Interviewer: Which surface of the target, an mRNA interferase, does this antibody Fv cover? These are the starting sequences.

Target: MTRGDVYMLDFGIPAGSEPGMRRPVIIIQSDKKNLNSLNTKIVVPLTSNTVNAELKGNVFIPKNESQLPKNSVALVHQIIVVDKSRLEEKVGKVSKHILLQIEQEIDYVLKE

Binder: VH: EVQLVESGGGLVQPGGSLRLSCAASGFFFGWFAMSWVRQAPGKGLEWVSVIDDDGSTNYADSVKGRFTISRHNSKNTLYLQMNSLRAEDTAVYYCARGSPQFDVWGQGTTVTVSS VL: DIVMTQSPSFLSASVGDRVTITCRASQGYEYSLAWYQQKPGKAPKLLIYAADSLESGVPSRFSGSGSGTEFTLTISSLQPEDFATYYCQQYSDDETVTFGQGTKLEIK

Folding the sequences together gives this model.
């Protein structure tokens, strides 16, 4: 598992407004050895619903930059940590360009 | 353990028909777009057709109206129906996984169109 | 229609050499270029996607660069297993795929 990989994650039955069911997630955690060896991964969920692609806190991902079958939106405001055992199948990998955009959007979500 | 295995190639006369199959294993087949790419003897790669996860299709101009791509998701199988075959259709036909890029390929099956 | 032209069509090089292969598109699309390696009798293998992103499991001696209509694949220090034919490929906005004619890399 490396930074930028996209895996399937089963969120289970949704609680409130939380994501549910199986969804792709991007691994955004650094590949630095002390971080990559942890049993947890910091991930961002994806949706194929592109209606809100331009809203701040979201990053549009063209399919040619994700190895995914569809254009996607990264929901950066829904950044979470999961145990790596919950990451099922690798289904894609996002480009360097998209990773840079997600990094910038993390700043927007977390910084004042 | 991700695999694509093509079958159904062979020798066929001009104007004939042939159906290629591609058996997929080791991944969620219905999630991915699937494609056919061919390579004539001693020549480069030529994209032939794609079918998306929702069943939408596209074709190279050279095969439109003659070839039909289809998929059967519960059988993990991709198909290419080739009608009105021509000598220039002679090639190795590869099954490939992916949307714009092809990250997994089969071994190929050979189609020879000759009188 | 998009025309993809690779330079050179043929290249002879020695192990350890730095090798550069160029791909020129008649029309460019952002982050849509890929590079493939194909050995004789084998299927192609994806090396680079989105112009400069390395596919998983591909050695770091491979790199891609370029934008607009001109792109390069670089092998920083050629290894014996790198002798193969290399193809560029672009995805266009009409959802069609075009490959370059190939560059055959042979041992000197």
């Amino acid at each position: 598992m490396t930074r930028g990989d996209v895996y399937m994650l089963d969120f289970g039955i949704p609680a409130g407004s939380e994501p549910g069911m199986r969804r792709p997630v991007i691994i955004i955690q650094s590949d630095k050895k002390n971080l990559n060896s942890l049993n947890t991964k910091i991930v961002v969920p994806l949706t194929s619903n592109t209606v809100n692609a331009e809203l701040k806190g979201n990053v549009f991902i063209p399919k040619n930059e994700s190895q995914l079958p569809k254009n996607s939106v990264a929901l950066v405001h829904q950044i979470i940590v999961v145990d790596k055992s919950r990451l099922e199948e690798k289904v894609g990998k996002v480009s360097k360009h998209i990773l840079l955009q997600i990094e910038q959007e993390i700043d927007y979500v977390l910084k004042e | 353990e991700v695999q694509l295995v093509e079958s159904g190639g062979g020798l066929v006369q001009p104007g004939g028909s042939l159906r290629l199959s591609c058996a997929a294993s080791g991944f969620f087949f219905g999630w991915f777009a699937m494609s056919w790419v061919r390579q004539a003897p001693g020549k480069g790669l030529e994209w032939v057709s794609v079918i998306d996860d929702d069943g939408s299709t596209n074709y190279a101009d050279s095969v439109k109206g003659r070839f039909t791509i289809s998929r059967h998701n519960s059988k993990n199988t991709l198909y290419l129906q080739m009608n009105s075959l021509r000598a220039e259709d002679t090639a190795v036909y590869y099954c490939a996984r992916g949307s714009p890029q092809f990250d997994v390929w089969g071994q190929g099956t050979t189609v020879t169109v000759s009188s | 229609d998009i025309v993809m032209t690779q330079s050179p069509s043929f290249l002879s090089a020695s192990v350890g050499d730095r090798v550069t292969i160029t791909c020129r598109a008649s029309q460019g699309y952002e982050y849509s270029l890929a590079w493939y390696q194909q050995k004789p009798g084998k299927a192609p293998k994806l090396l680079i996607y989105a112009a400069d992103s390395l596919e998983s499991g591909v050695p770091s001696r491979f790199s891609g660069s370029g934008s607009g209509t001109e792109f390069t694949l670089t092998i920083s220090s050629l290894q014996p297993e790198d002798f193969a034919t290399y193809y560029c490929q672009q995805y266009s906005d009409d959802e069609t795929v075009t490959f370059g004619q190939g560059t055959k890399l042979e041992i000197k």

Designer: Mostly loops, with adjoining strand and helix. The binder spans the target's Lys63 to Lys70 loop and the stretch from Glu89 to His97. Numbering is sequential along each chain. All structures and binding effects here are computed, not measured.

Interviewer: Does heavy-chain Q101S weaken binding?

Designer: Yes, sharply, in the prediction. Gln101 hydrogen-bonds to the target's Asn64 backbone, whereas the shorter serine bonds to Gln67. Several light-chain contacts also disappear, so glutamine's reach may help seat both chains.

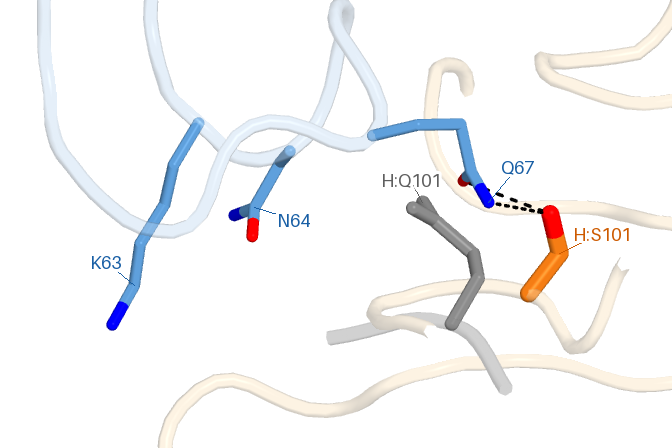
Heavy-chain Q101S near target Lys63, Asn64 and Gln67, with the old side chain gray, the new one orange and target residues blue. Each close-up shows one of several predicted models, with close polar atoms joined by dashes; the text goes by what most predictions agree on, which may be fewer bonds.

Interviewer: How does heavy-chain D53N with light-chain Y31S stack up against the parent sequence?

Designer: Behind it in predicted binding. Neutral Asn53 rests on the target's Pro69 but loses aspartate's salt bridge to Lys70. Tyr31 lies against the target's Glu65 and His97 and makes a backbone hydrogen bond with Asn64, which serine only grazes. Either loss could be responsible.

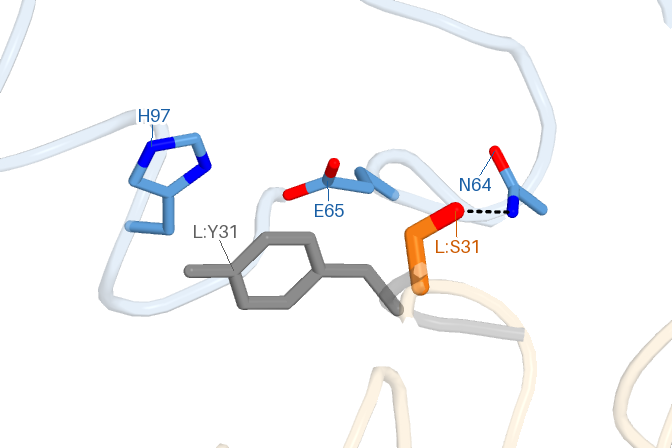
Light-chain Y31S with target Asn64, Glu65 and His97.

Interviewer: Is heavy-chain W31D likely to harm binding?

Designer: Yes, likely very harmful. Trp31 covers the target's Pro24, Leu68, Pro69 and Val91, while the aspartate variant has no reliable pose. A small, charged group probably suits this hydrophobic patch poorly.

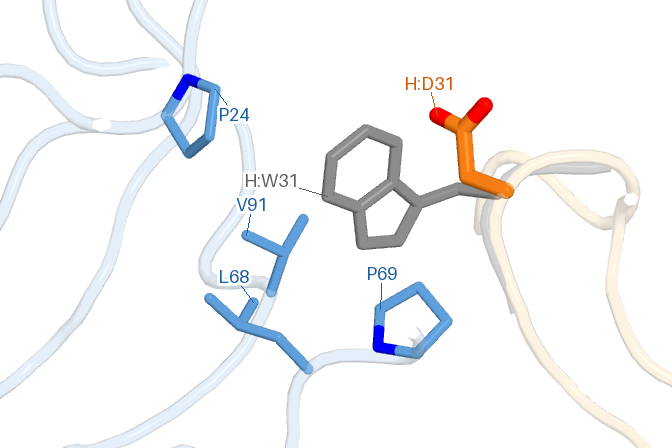
Heavy-chain W31D laid onto the earlier pose, with target Pro24, Leu68, Pro69 and Val91.

Interviewer: Does light-chain Y49Q weaken binding?

Designer: Yes, a large drop is predicted. This framework tyrosine lies against the target's Gln67, Lys93, Val94 and Ser95, hydrogen-bonding to the backbones of Lys93 and Val94. Glutamine keeps only the Gln67 packing and the Lys93 bond, presumably for want of a broad ring.

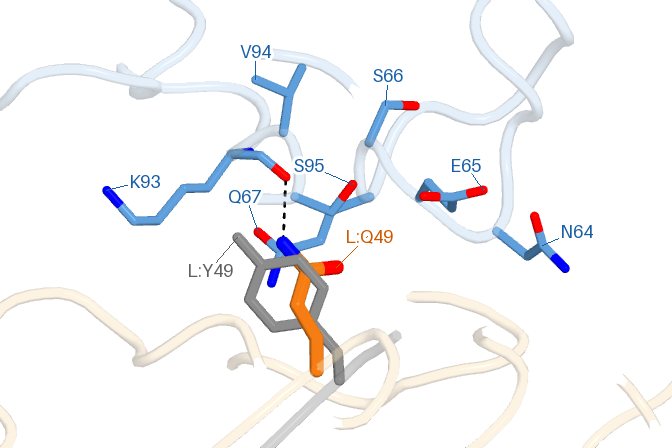
Light-chain Y49Q with target residues including Gln67, Lys93, Val94 and Ser95.

Interviewer: How does light-chain Y31N with S53D compare?

Designer: Far behind the parent sequence, by prediction. Asn31 adds a hydrogen bond to the target's Glu65 but leaves His97. Asp53 keeps serine's contacts with the target's Ser95 and Lys96 backbone, and adds packing against Lys96. However, light-chain Tyr49 loses much of its hold on the target's Lys93 and Val94, which may outweigh those gains.

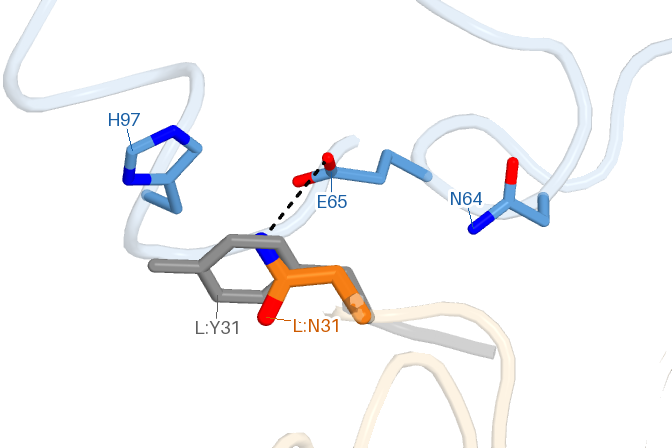
Light-chain Y31N with target Asn64, Glu65 and His97.

Interviewer: Is light-chain S53N with E55T likely to be harmful?

Designer: Yes, likely severely so. Asn53 preserves serine's contacts, but the short Thr55 drops glutamate's hydrogen bond to the target's Gln67, and light-chain Tyr49 stops packing against Val94. I suspect the lost bond, though neither mutation appears alone.

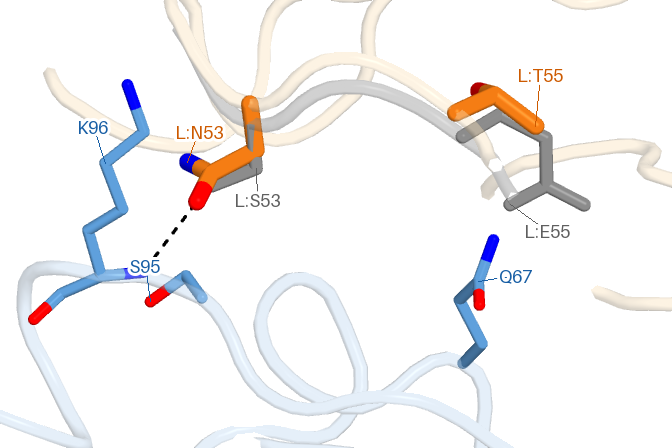
Light-chain S53N and E55T with target Gln67, Ser95 and Lys96.

Interviewer: Does light-chain Y49R weaken binding?

Designer: Yes, greatly, as modelled. Tyrosine's packing and backbone bonds give way to an uncertain pose. Arginine can donate hydrogen bonds, but probably cannot reproduce the ring's fit.

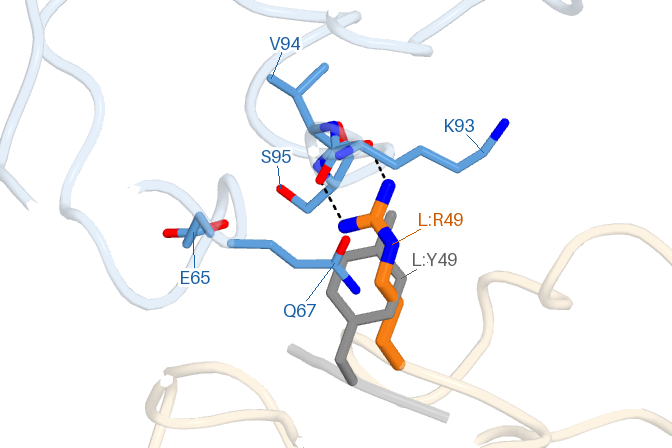
Light-chain Y49R with target Glu65, Gln67, Lys93, Val94 and Ser95.

Interviewer: Where does heavy-chain P100Y with light-chain Y31N stand?

Designer: Far behind the parent sequence in predicted binding. Pro100 normally nestles against the target's Lys63 and Asn64, but this design has no dependable pose. Tyrosine may crowd that loop, although Y31N also removes a ring and shares the suspicion.

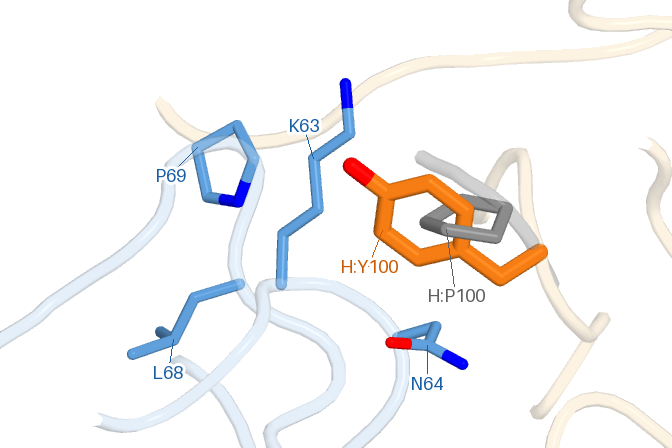
Heavy-chain P100Y with target Lys63, Asn64, Leu68 and Pro69.

Interviewer: Is heavy-chain W31F with S99N likely to hurt?

Designer: No, likely beneficial, and this design becomes the parent sequence. Phe31 gives up the target's Pro24 but still covers Leu68, Pro69 and Val91, so a smaller aromatic seems sufficient. Asn99 brushes the target's Lys63 as well as Leu68, which serine already grazes. These contacts don't explain the gain or assign it to either mutation.

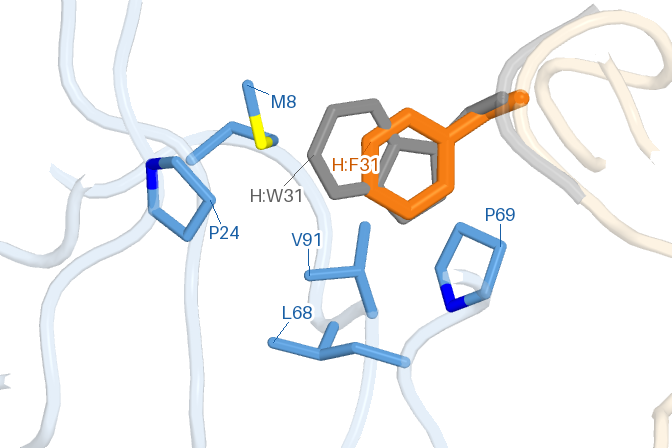
Heavy-chain W31F with target Met8, Pro24, Leu68, Pro69 and Val91.

Interviewer: Does light-chain Y49K weaken binding?

Designer: Yes, the predicted loss is large, and no convincing pose replaces tyrosine's contacts. Like glutamine and arginine, lysine is flexible and not aromatic, which suggests the site needs tyrosine's shape.

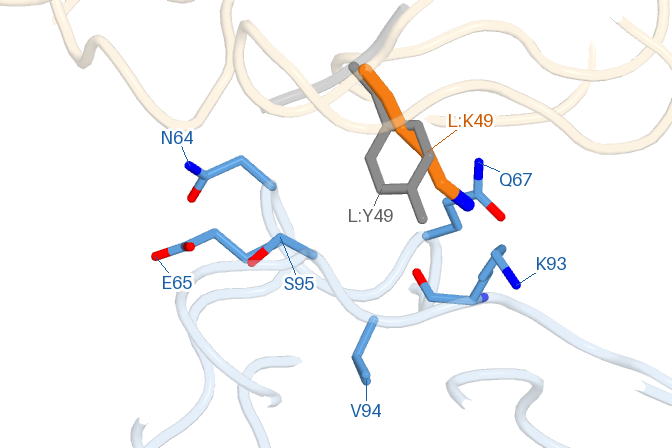
Light-chain Y49K laid onto the earlier pose, with target residues including Gln67, Lys93, Val94 and Ser95.

Interviewer: How does heavy-chain P100T stack up?

Designer: Ahead in predicted binding, so it joins the parent sequence. Threonine sits against the target's Lys63 and Asn64 just as proline does. Around it, heavy-chain Asn99 gains a hydrogen bond to the target's Pro69 backbone, and light-chain Tyr91 recovers one to Lys63. Heavy-chain Gln101 trades its Asn64 bond for packing on Gln67. Perhaps a compact residue without proline's constraint lets CDR-H3 settle better.

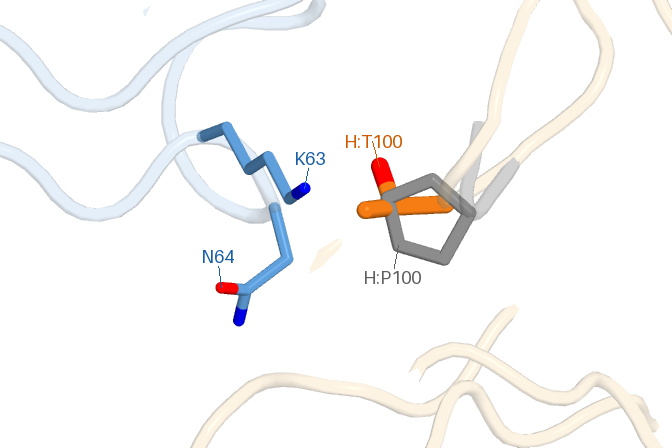
Heavy-chain P100T with target Lys63 and Asn64.

Interviewer: Is heavy-chain A33M likely to be harmful?

Designer: Yes, likely very harmful. Methionine presses against the target's Pro69, which alanine only skims, but heavy-chain Asn99 loses its bond to that proline's backbone. The added bulk may displace it.

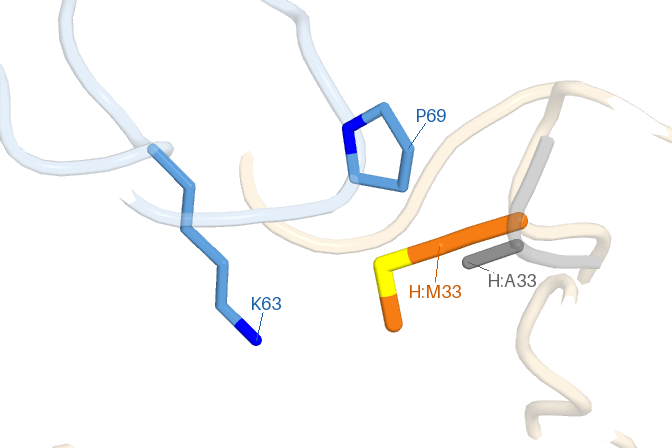
Heavy-chain A33M with target Lys63 and Pro69.

Interviewer: Does heavy-chain F28N with D53F weaken binding?

Designer: Yes, substantially, in the prediction. Asn28 keeps the backbone hydrogen bond with the target's Glu89. Phe53 lies against the target's Pro69 and Lys70 but cannot form aspartate's salt bridge, and heavy-chain Phe31 comes away from Leu68 and Pro69. Lost charge and added bulk at 53 are plausible causes, though neither mutation is isolated.

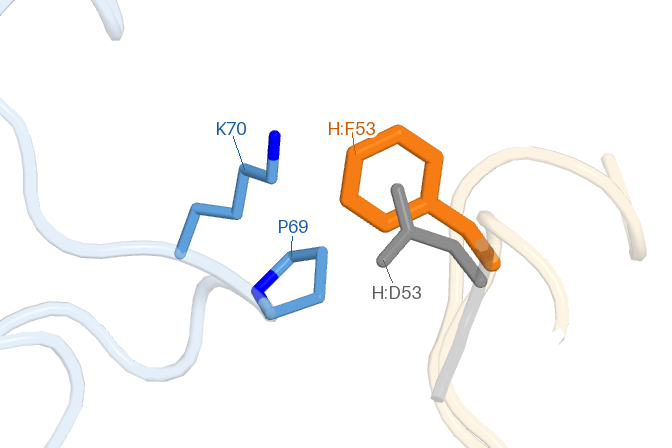
Heavy-chain D53F with target Pro69 and Lys70.

Interviewer: How does light-chain E30Y compare with the parent sequence?

Designer: Far behind it, as computed. Glu30 makes a backbone hydrogen bond with the target's Asn64, whereas tyrosine finds no lasting contact. Light-chain Tyr31 also leaves the target's Glu65 and His97, suggesting that CDR-L1 shifts.

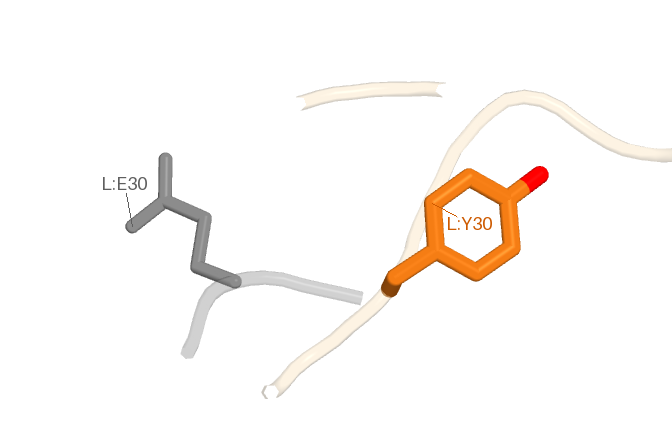
Light-chain E30Y with the old binder laid onto the new pose and no target residue close enough to draw.

Interviewer: Is heavy-chain F28T with D103N likely to harm binding?

Designer: No, likely beneficial, and both enter the parent sequence. Thr28 keeps the backbone bond with the target's Glu89 and adds another hydrogen bond to it, as a hydroxyl beside a carboxylate can. Asn103 grazes the target's Gln67, where aspartate has no stable contact, and heavy-chain Gln101 regains its bond to Asn64. The credit belongs to the pair.

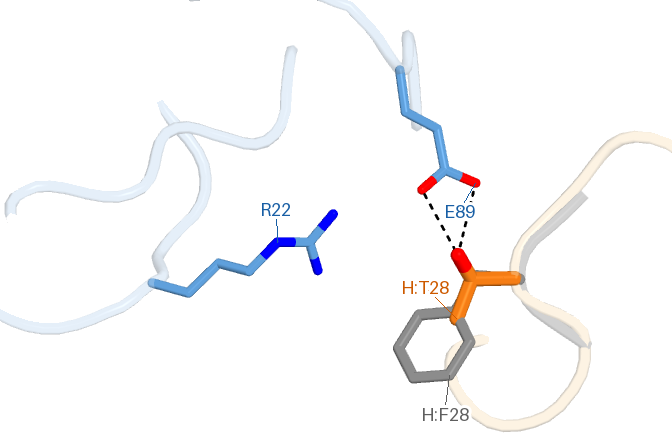
Heavy-chain F28T with target Arg22 and Glu89.

Interviewer: Does light-chain Y31W with S32T weaken binding?

Designer: No, predicted binding looks about the same, and the parent sequence stays. Trp31 reproduces tyrosine's contacts with the target's Asn64, Glu65 and His97, so another aromatic seems acceptable. Thr32 packs against Asn64 in place of serine's hydrogen bond, and heavy-chain Gln101 and light-chain Glu30 also lose their bonds there, with little apparent net cost.

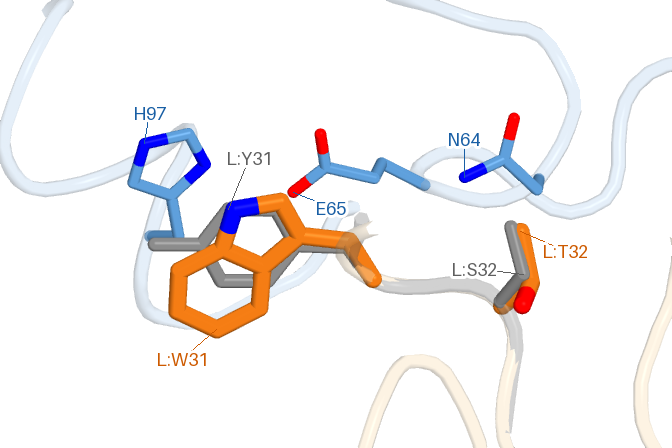
Light-chain Y31W and S32T with target Asn64, Glu65 and His97.

Interviewer: Which design is best overall?

Designer: The one carrying heavy-chain F28T, W31F, S99N, P100T and D103N, with the light chain unchanged. It is predicted to bind far better than the start, and its modelled interface is confident.

Final sequence: VH: EVQLVESGGGLVQPGGSLRLSCAASGFTFGFFAMSWVRQAPGKGLEWVSVIDDDGSTNYADSVKGRFTISRHNSKNTLYLQMNSLRAEDTAVYYCARGNTQFNVWGQGTTVTVSS VL: DIVMTQSPSFLSASVGDRVTITCRASQGYEYSLAWYQQKPGKAPKLLIYAADSLESGVPSRFSGSGSGTEFTLTISSLQPEDFATYYCQQYSDDETVTFGQGTKLEIK

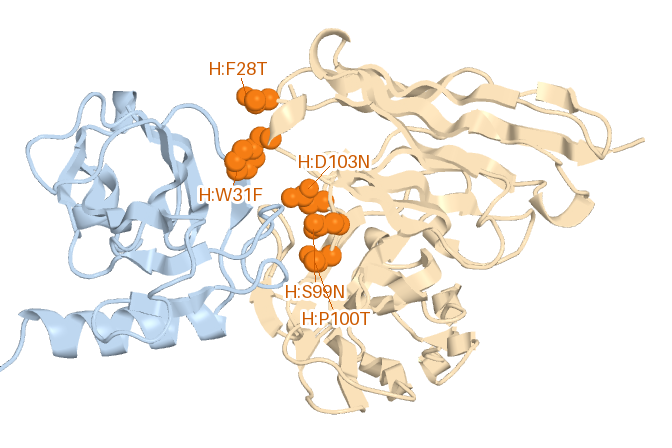
The final complex, with the target pale blue, the binder pale orange and side chains that differ from the start as orange spheres.

Interviewer: What does this target want from a binder?

Designer: The predictions favor aromatic rings at three sites. Heavy-chain Phe31 covers the target's hydrophobic Met8, Leu68, Pro69 and Val91. Light-chain Tyr49 fits against the target's Gln67, Lys93 and Val94, and tyrosine or tryptophan at light-chain 31 meets Glu65 and His97.

Around those rings, they favor polar partners for the target: heavy-chain Thr28 for Glu89, Asp53 for Lys70, Asn99 for the Pro69 backbone and Gln101 for Asn64, plus light-chain Glu30 for Asn64 and Glu55 for Gln67. Heavy-chain 100 does best with a compact threonine. Several of these preferences rest on paired mutations and are less certain.

They argue against replacing the rings with polar or charged side chains, shortening heavy-chain Gln101, or adding bulk at heavy-chain 33 or light-chain 30. A new contact seems to be worth little when it unseats its neighbors.